Fitting a nanobody to the S-Ena endospore appendage

How does a protein grip a surface where exposed hydrocarbon lies beside charged side chains and polar loops? Covering the hydrocarbon is favorable, but every polar group stripped of water needs a new partner. That is the problem at this site on the S-Ena type endospore appendage from Bacillaceae. The binding outcomes here are predictions drawn from modeled target–binder complexes, so neither they nor the structures have been measured.

Target sequence, possibly a single domain: MNCYNKPLGWKEDKCPPRPKVECKTVQFENCAPFSGTGNQSVNTIFDVESNNIPVIAAGTVENFSSQAINVRFERSVSNQPIVLLVQPQSSLTFVYDHLTRIATTGTAPEKTYHGSLKIQVNYSFETKCER

Starting nanobody: QVQLAESGGGLVQPGGSLRLSCSASGGTEYLWLMGWYRQAPGKQRELVASILFDGDGNTNYADSVKGRFTISRDNVEKRVYLEMNNLKPEDTAVYYCNARFDDDLYWGQGTQVTVSS

In silico complex, binder last:
Amino acid sequence: MNCYNKPLGWKEDKCPPRPKVECKTVQFENCAPFSGTGNQSVNTIFDVESNNIPVIAAGTVENFSSQAINVRFERSVSNQPIVLLVQPQSSLTFVYDHLTRIATTGTAPEKTYHGSLKIQVNYSFETKCER
Amino acid sequence: QVQLAESGGGLVQPGGSLRLSCSASGGTEYLWLMGWYRQAPGKQRELVASILFDGDGNTNYADSVKGRFTISRDNVEKRVYLEMNNLKPEDTAVYYCNARFDDDLYWGQGTQVTVSS
Repeated sequence: MNCYNKPLGWKEDKCPPRPKVECKTVQFENCAPFSGTGNQSVNTIFDVESNNIPVIAAGTVENFSSQAINVRFERSVSNQPIVLLVQPQSSLTFVYDHLTRIATTGTAPEKTYHGSLKIQVNYSFETKCER
Repeated sequence: QVQLAESGGGLVQPGGSLRLSCSASGGTEYLWLMGWYRQAPGKQRELVASILFDGDGNTNYADSVKGRFTISRDNVEKRVYLEMNNLKPEDTAVYYCNARFDDDLYWGQGTQVTVSS
């Protein structure tokens, strides 16, 4: 609340402040291992509920296994996912807005794969400030 | 309902060539990957080659076929090809096409390739 200063000797009345609209930025950072088996099942390694708040994500998918893996990036603004191949013992760096899902599949049937996802996520939303 | 149709298998002499074709039809989901796998008698099914139907069309080959086999695609017809050159007896197998639509993986019924003198 912002109240005026009043003449000398006068007790200050404090009015409640009007609600303010503020933009807050949330940052989230994580490094998480992942594993999967074969090419049949899809393994979700990052998932964001709802498309109401656009998420900007930057990160690295590392493939520590001996088979190549497919990495699929889904975005709320497109029905067409982005799919990239990560070679054995290699990595993929990405920066996408509106990212909703990262999923992996192996390329060799019945063989395990594993790696890590390093990711930083940023998003903004409005808040009210009240007393 | 997604359906895959393979063609082009057969009997060939060592050192010969074959071209396999596979088309994907049906389905309302997004096709993003097609590939060729093979299974020899008594062995597990293994990757031969795969190609992305999105982006730059990145390919993945088994080491045993690099330099001899070439995978290619036709995005409009949802079709994948496997050009097999310098065939060896160890390439004898049933070759399966597969296609991934979103999270789902579909397999063809297979086509026999036999390399024999």

Numbering runs sequentially along each chain rather than by an antibody scheme. Every mutation is in the binder and is made on the parent sequence, meaning the best design so far.

Trial 1. Binder Phe101, in CDR3, has no lasting contact with the target. What does p.Phe101Leu do?

Prediction: Computed binding goes down sharply, and no reliable complex emerges. Target contacts do not explain this, though the ring may support the shape of CDR3.

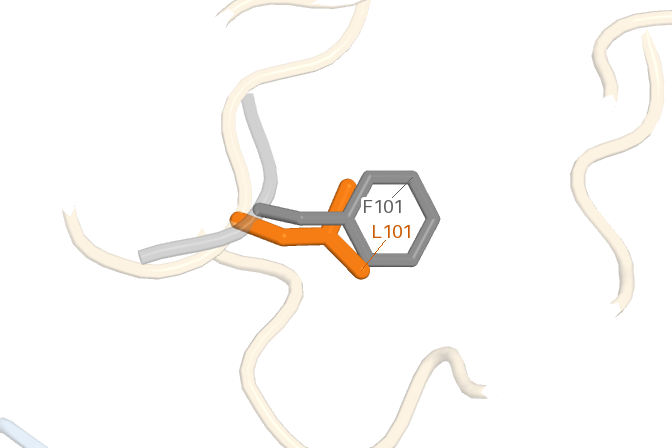
The p.Phe101Leu site, with the old side chain gray and the new one orange; target residues, blue in close-ups, are too distant to appear. The close-ups each come from a single predicted structure, whose polar contacts are dashed; the text follows the consensus of the predictions, so the two can differ.

Trial 2. Binder Asp103, in CDR3, rests on target Val42 and forms salt bridges with target Arg72 and Arg101, close to the like charge of target Glu74. How does p.Asp103Asn fare?

Prediction: Computed binding goes far down, leaving the pose uncertain. Asparagine keeps the size but removes the charge, which suggests that attraction to the arginines outweighs repulsion from Glu74.

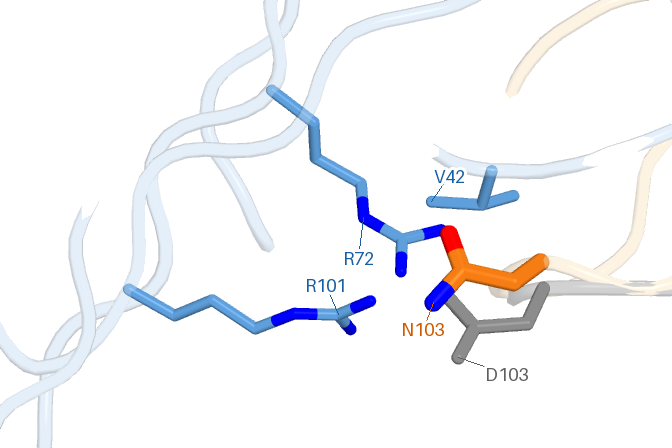
The p.Asp103Asn mutation, laid onto the parent pose, with target Val42, Arg72 and Arg101.

Trial 3. Binder Tyr30, in CDR1, lies against target Gln80 and Pro81, Leu52 in CDR2 touches target Val83, and Asp103 pairs with the arginines. What follows from p.Tyr30Leu, p.Leu52Phe and p.Asp103Ser?

Prediction: The model finds no dependable pose, and computed binding goes down steeply. Losing the charge again could be enough, but the three effects cannot be separated.

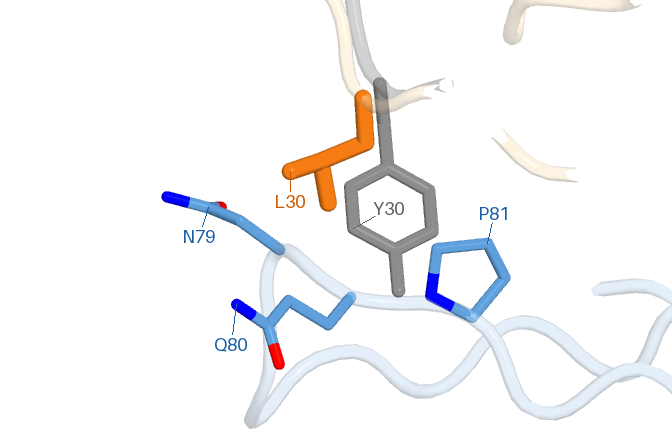
The p.Tyr30Leu mutation, overlaid on the parent pose, with target Asn79, Gln80 and Pro81.

Trial 4. Binder Leu105, in CDR3, leans on target Asn39 and Gln40. With Tyr30 and Leu52 placed as before, what happens with p.Tyr30Gly, p.Leu52Ala and p.Leu105Ser?

Prediction: Computed binding goes down a long way, with no settled placement. Shrinking all three together may remove too much packing surface, although no single mutation can be blamed.

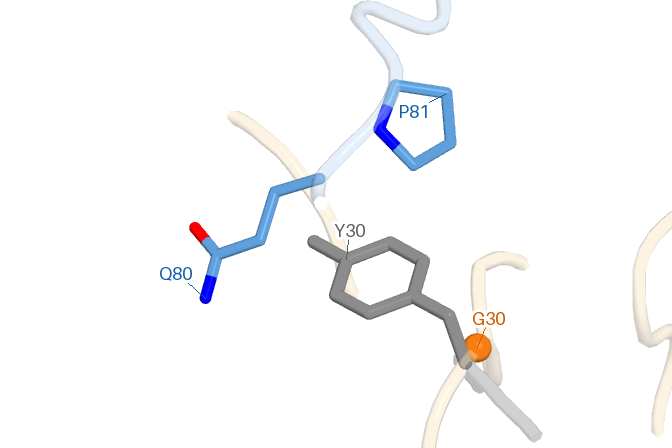
The p.Tyr30Gly mutation, set on the parent pose, with target Gln80 and Pro81.

Trial 5. Binder Leu33, in CDR1, only grazes target Asn70, while Leu52 meets target Val83 and Leu105 the target's Asn39 loop. What is the effect of p.Leu33Met, p.Leu52Pro and p.Leu105Phe?

Prediction: By a wide margin, computed binding goes down, and docking is unresolved. Proline could distort CDR2, or the new ring could crowd the interface.

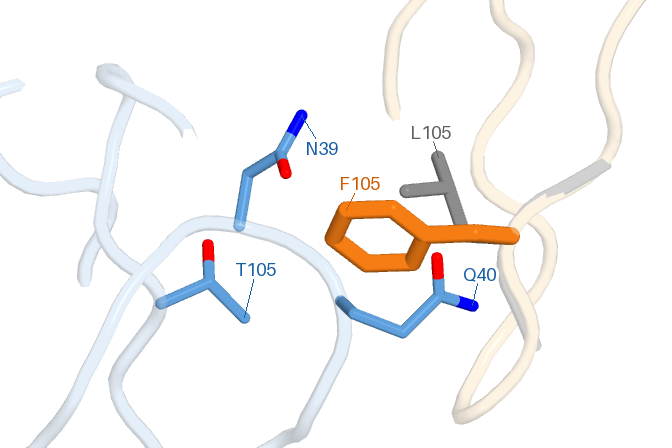
The p.Leu105Phe mutation, laid onto the parent pose, with target Asn39, Gln40 and Thr105.

Trial 6. Binder Arg100, in CDR3, hydrogen-bonds to the backbone of target Asn39 and Gln40. What does p.Arg100Thr change?

Prediction: Computed binding goes down heavily, without a trustworthy pose. Threonine is probably too short to reach this loop and offers little in place of the lost contact.

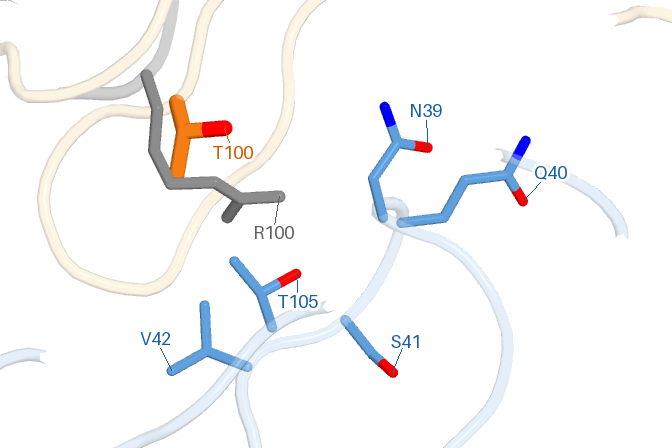
The p.Arg100Thr mutation with target Asn39, Gln40, Ser41, Val42 and Thr105.

Trial 7. Binder Tyr30 covers target Pro81, Arg100 holds the target's loop backbone, and Asp103 faces the arginines. How do p.Tyr30Val, p.Arg100Gly and p.Asp103Glu fare together?

Prediction: No convincing complex forms, and computed binding goes far down. Glutamate keeps the charge but extends it, while the other mutations remove bulk, so any of them may contribute.

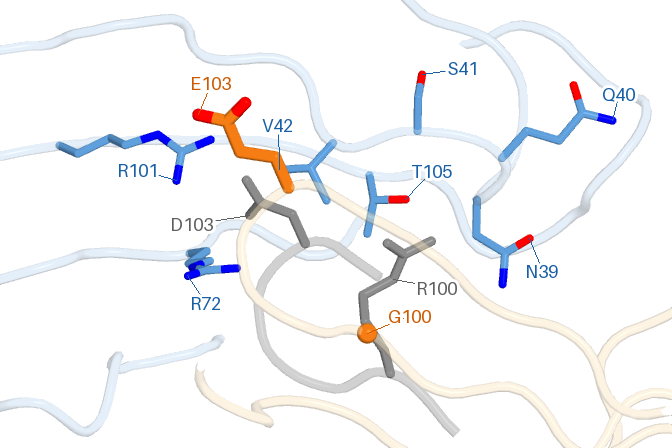
The p.Asp103Glu and p.Arg100Gly mutations with the target's Asn39–Val42 loop, Arg72 and Arg101.

Trial 8. Binder Tyr30, Leu52 and Leu105 still touch target Pro81, Val83 and Asn39, respectively. What comes of p.Tyr30His, p.Leu52Gly and p.Leu105Pro?

Prediction: Computed binding goes down greatly, and the binder's position is unclear. Glycine loosens a backbone and proline constrains it, so altered loop shapes are one possible cause.

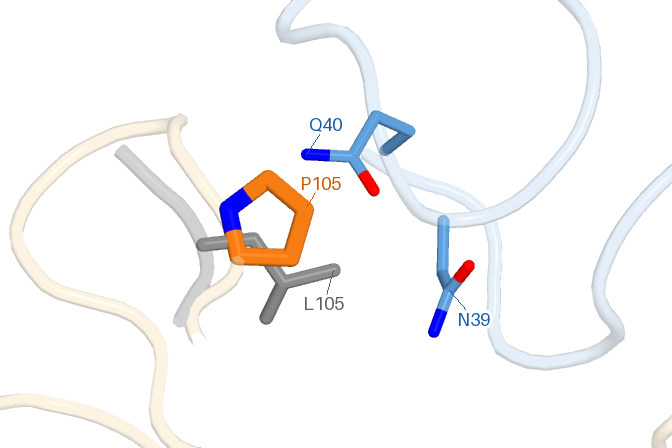
The p.Leu105Pro mutation, overlaid on the parent pose, with target Asn39 and Gln40.

Trial 9. Binder Leu52 sits against Val83, on a target strand. What does p.Leu52Ala do alone?

Prediction: Computed binding goes up, and this variant becomes the parent sequence. Ala52 still touches Val83. Binder Asp54 now packs there too and hydrogen-bonds to its backbone, while binder Leu33 settles against target Asn70. Binder Asp103 moves away from target Arg72 and Glu74, and Leu105 loses target Gln40.

The smaller side chain probably lets CDR2 approach the strand more closely. The drop in trial 4 therefore seems to depend on the accompanying mutations.

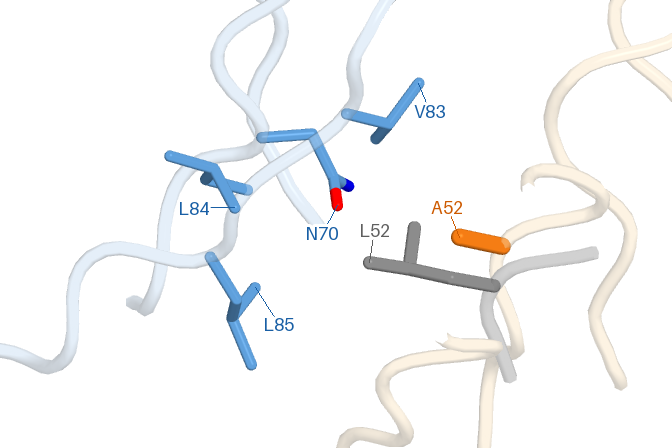
The p.Leu52Ala mutation with target Asn70, Val83, Leu84 and Leu85.

Trial 10. In the new parent sequence, binder Leu105 rests on target Asn39. How does p.Leu105Phe fare alone?

Prediction: Computed binding goes down sharply, with no credible pose. A rigid ring may not fit where leucine does, which could also account for trial 5.

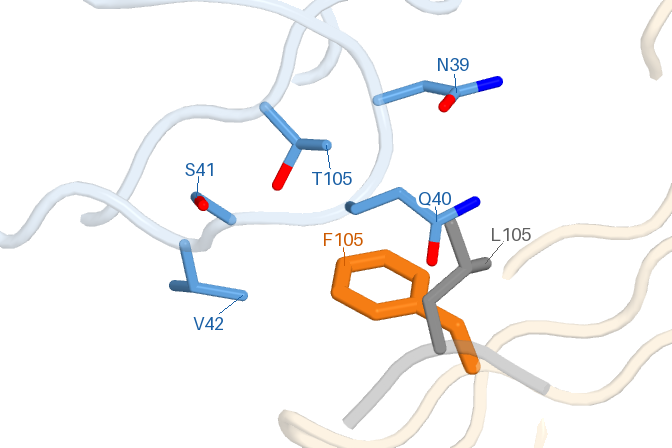
The p.Leu105Phe mutation with the target's Asn39–Val42 loop and Thr105.

Trial 11. Binder Gly55, in CDR2, makes no steady contact. Arg100 now bonds to the backbone of target Asn39 and touches target Val42, and binder Asp102 forms a salt bridge with target Arg72. What follows from p.Gly55Glu, p.Arg100Phe and p.Asp102Gly?

Prediction: Computed binding goes up, and all three mutations enter the parent sequence. Phe100 spreads across target Gln40, Ser41, Val42 and Thr105, Gly102 bonds to Arg72 through its backbone, and Glu55 just brushes target Gln80. Binder Asp103 regains its Arg72 salt bridge, again near Glu74, and adds a backbone-to-backbone hydrogen bond with Val42. Binder Asn60 loses a hydrogen bond to target Thr107.

Phenylalanine may supply the reach that threonine and glycine lack at position 100, and Gly102 may help CDR3 settle. The gain belongs to the set, since none is tested alone.

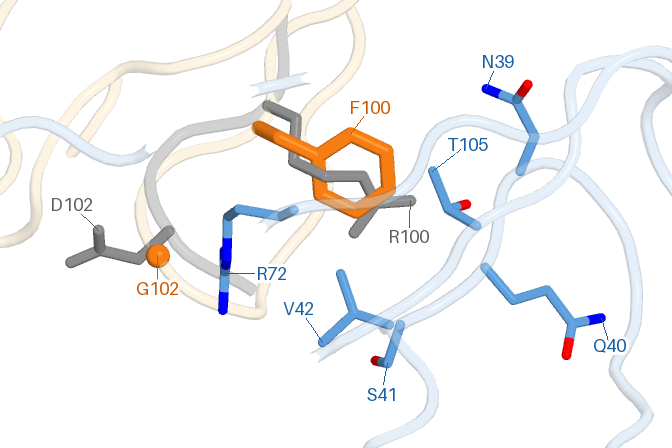
The p.Arg100Phe and p.Asp102Gly mutations with the target's Asn39–Val42 loop, Arg72 and Thr105.

Trial 12. Binder Leu33 packs against target Asn70, Asn98 in CDR3 skims target Asn39, and Asp103 holds Val42 and both arginines. What happens with p.Leu33Trp, p.Asn98Ser and p.Asp103Glu?

Prediction: The pose becomes unreliable as computed binding goes down steeply. Tryptophan may be too bulky, or glutamate too long to keep the backbone bond and salt bridges together.

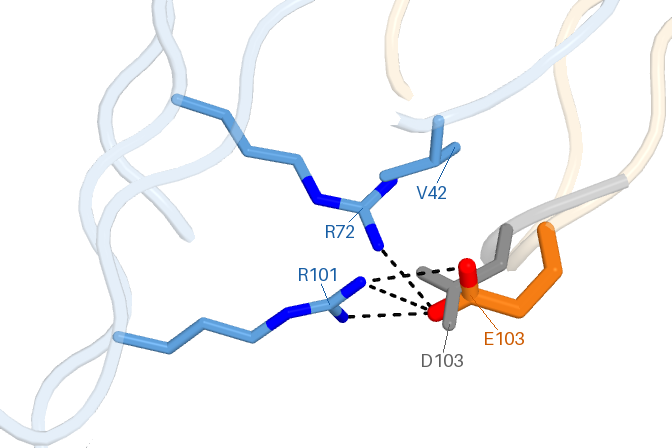
The p.Asp103Glu mutation with target Val42, Arg72 and Arg101.

Trial 13. Binder Asp54, in CDR2, touches target Val83 and hydrogen-bonds to its backbone. What does p.Asp54His do?

Prediction: Computed binding goes down, though less drastically. His54 makes both of the same contacts, so these do not explain the loss. Aspartate's charge or compactness may matter.

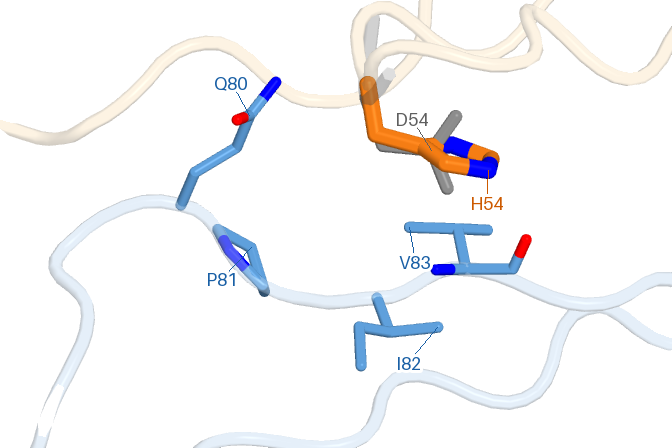
The p.Asp54His mutation with target Gln80, Pro81, Ile82 and Val83.

Trial 14. Binder Tyr30 now hydrogen-bonds to target Gln80 as well as covering it and Pro81. Leu33 and Asp103 keep their contacts. How do p.Tyr30Lys, p.Leu33Asn and p.Asp103Glu fare?

Prediction: Computed binding goes far down, and no pose is well supported. Two packing residues become more polar, which may hurt. Every variant with Glu103 shows a large drop, but it never appears alone.

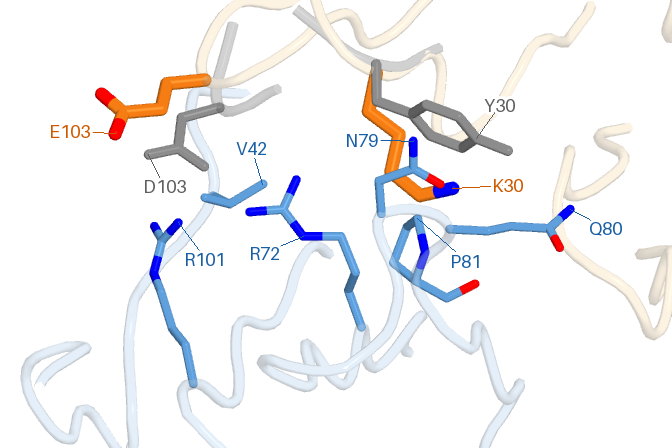
The p.Asp103Glu and p.Tyr30Lys mutations, laid onto the parent pose, with target Val42, Arg72, Gln80, Pro81 and Arg101.

Trial 15. Binder Leu33 lies on target Asn70, Glu55 barely reaches target Gln80, and the Gly102 backbone bonds to target Arg72. What results from p.Leu33Pro, p.Glu55Tyr and p.Gly102Val?

Prediction: Computed binding goes down severely, leaving the complex ill-defined. Proline and branched valine both restrict backbone shape and could disturb CDR1 and CDR3, though the cause is not isolated.

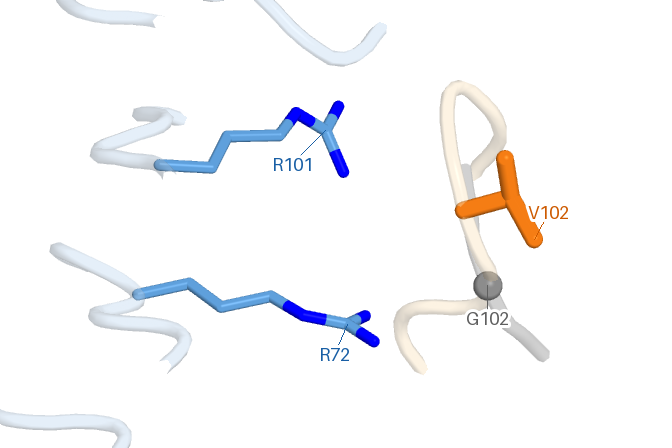
The p.Gly102Val mutation with target Arg72 and Arg101.

The best design is the one from trial 11, carrying p.Leu52Ala, p.Gly55Glu, p.Arg100Phe and p.Asp102Gly. Its computed binding is far above the start's, and its interface is modeled with confidence.

Final nanobody: QVQLAESGGGLVQPGGSLRLSCSASGGTEYLWLMGWYRQAPGKQRELVASIAFDEDGNTNYADSVKGRFTISRDNVEKRVYLEMNNLKPEDTAVYYCNAFFGDDLYWGQGTQVTVSS

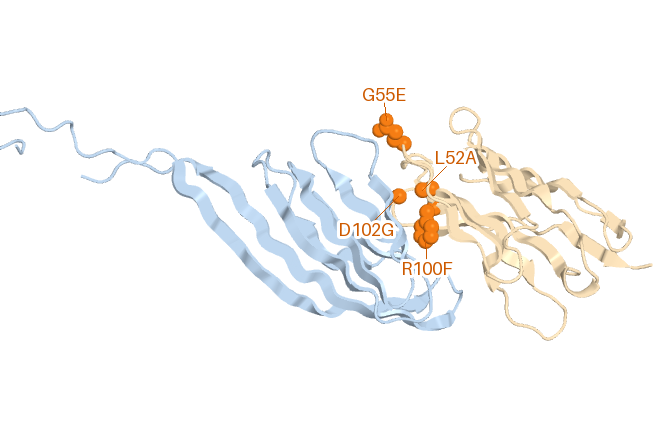
The final complex, with the target pale blue, the binder pale orange and the side chains that differ from the start as orange spheres.

What does this target want from a binder? The predictions favor a short acidic side chain at binder position 103, facing target Arg72 and Arg101. Around it they favor a large residue at 100 to cover the target's Val42 loop and leucine at 105 against target Asn39. The best design pairs Phe100 with Gly102, and Phe101 seems to matter without steadily touching the target. At target Val83, the predictions favor a small alanine at binder position 52 and aspartate over histidine at 54.

Binder Tyr30 on target Gln80 and Pro81, and Leu33 on target Asn70, are worth keeping, though they are only ever changed in combination. Binder Trp32 and the framework residues Tyr37, Gln44, Asn60 and Trp107 also make contact but are untested. The predictions argue against removing the charge at 103, shortening 100 to threonine, giving up the ring at 101 or adding one at 105, and, less certainly, lengthening 103 to glutamate.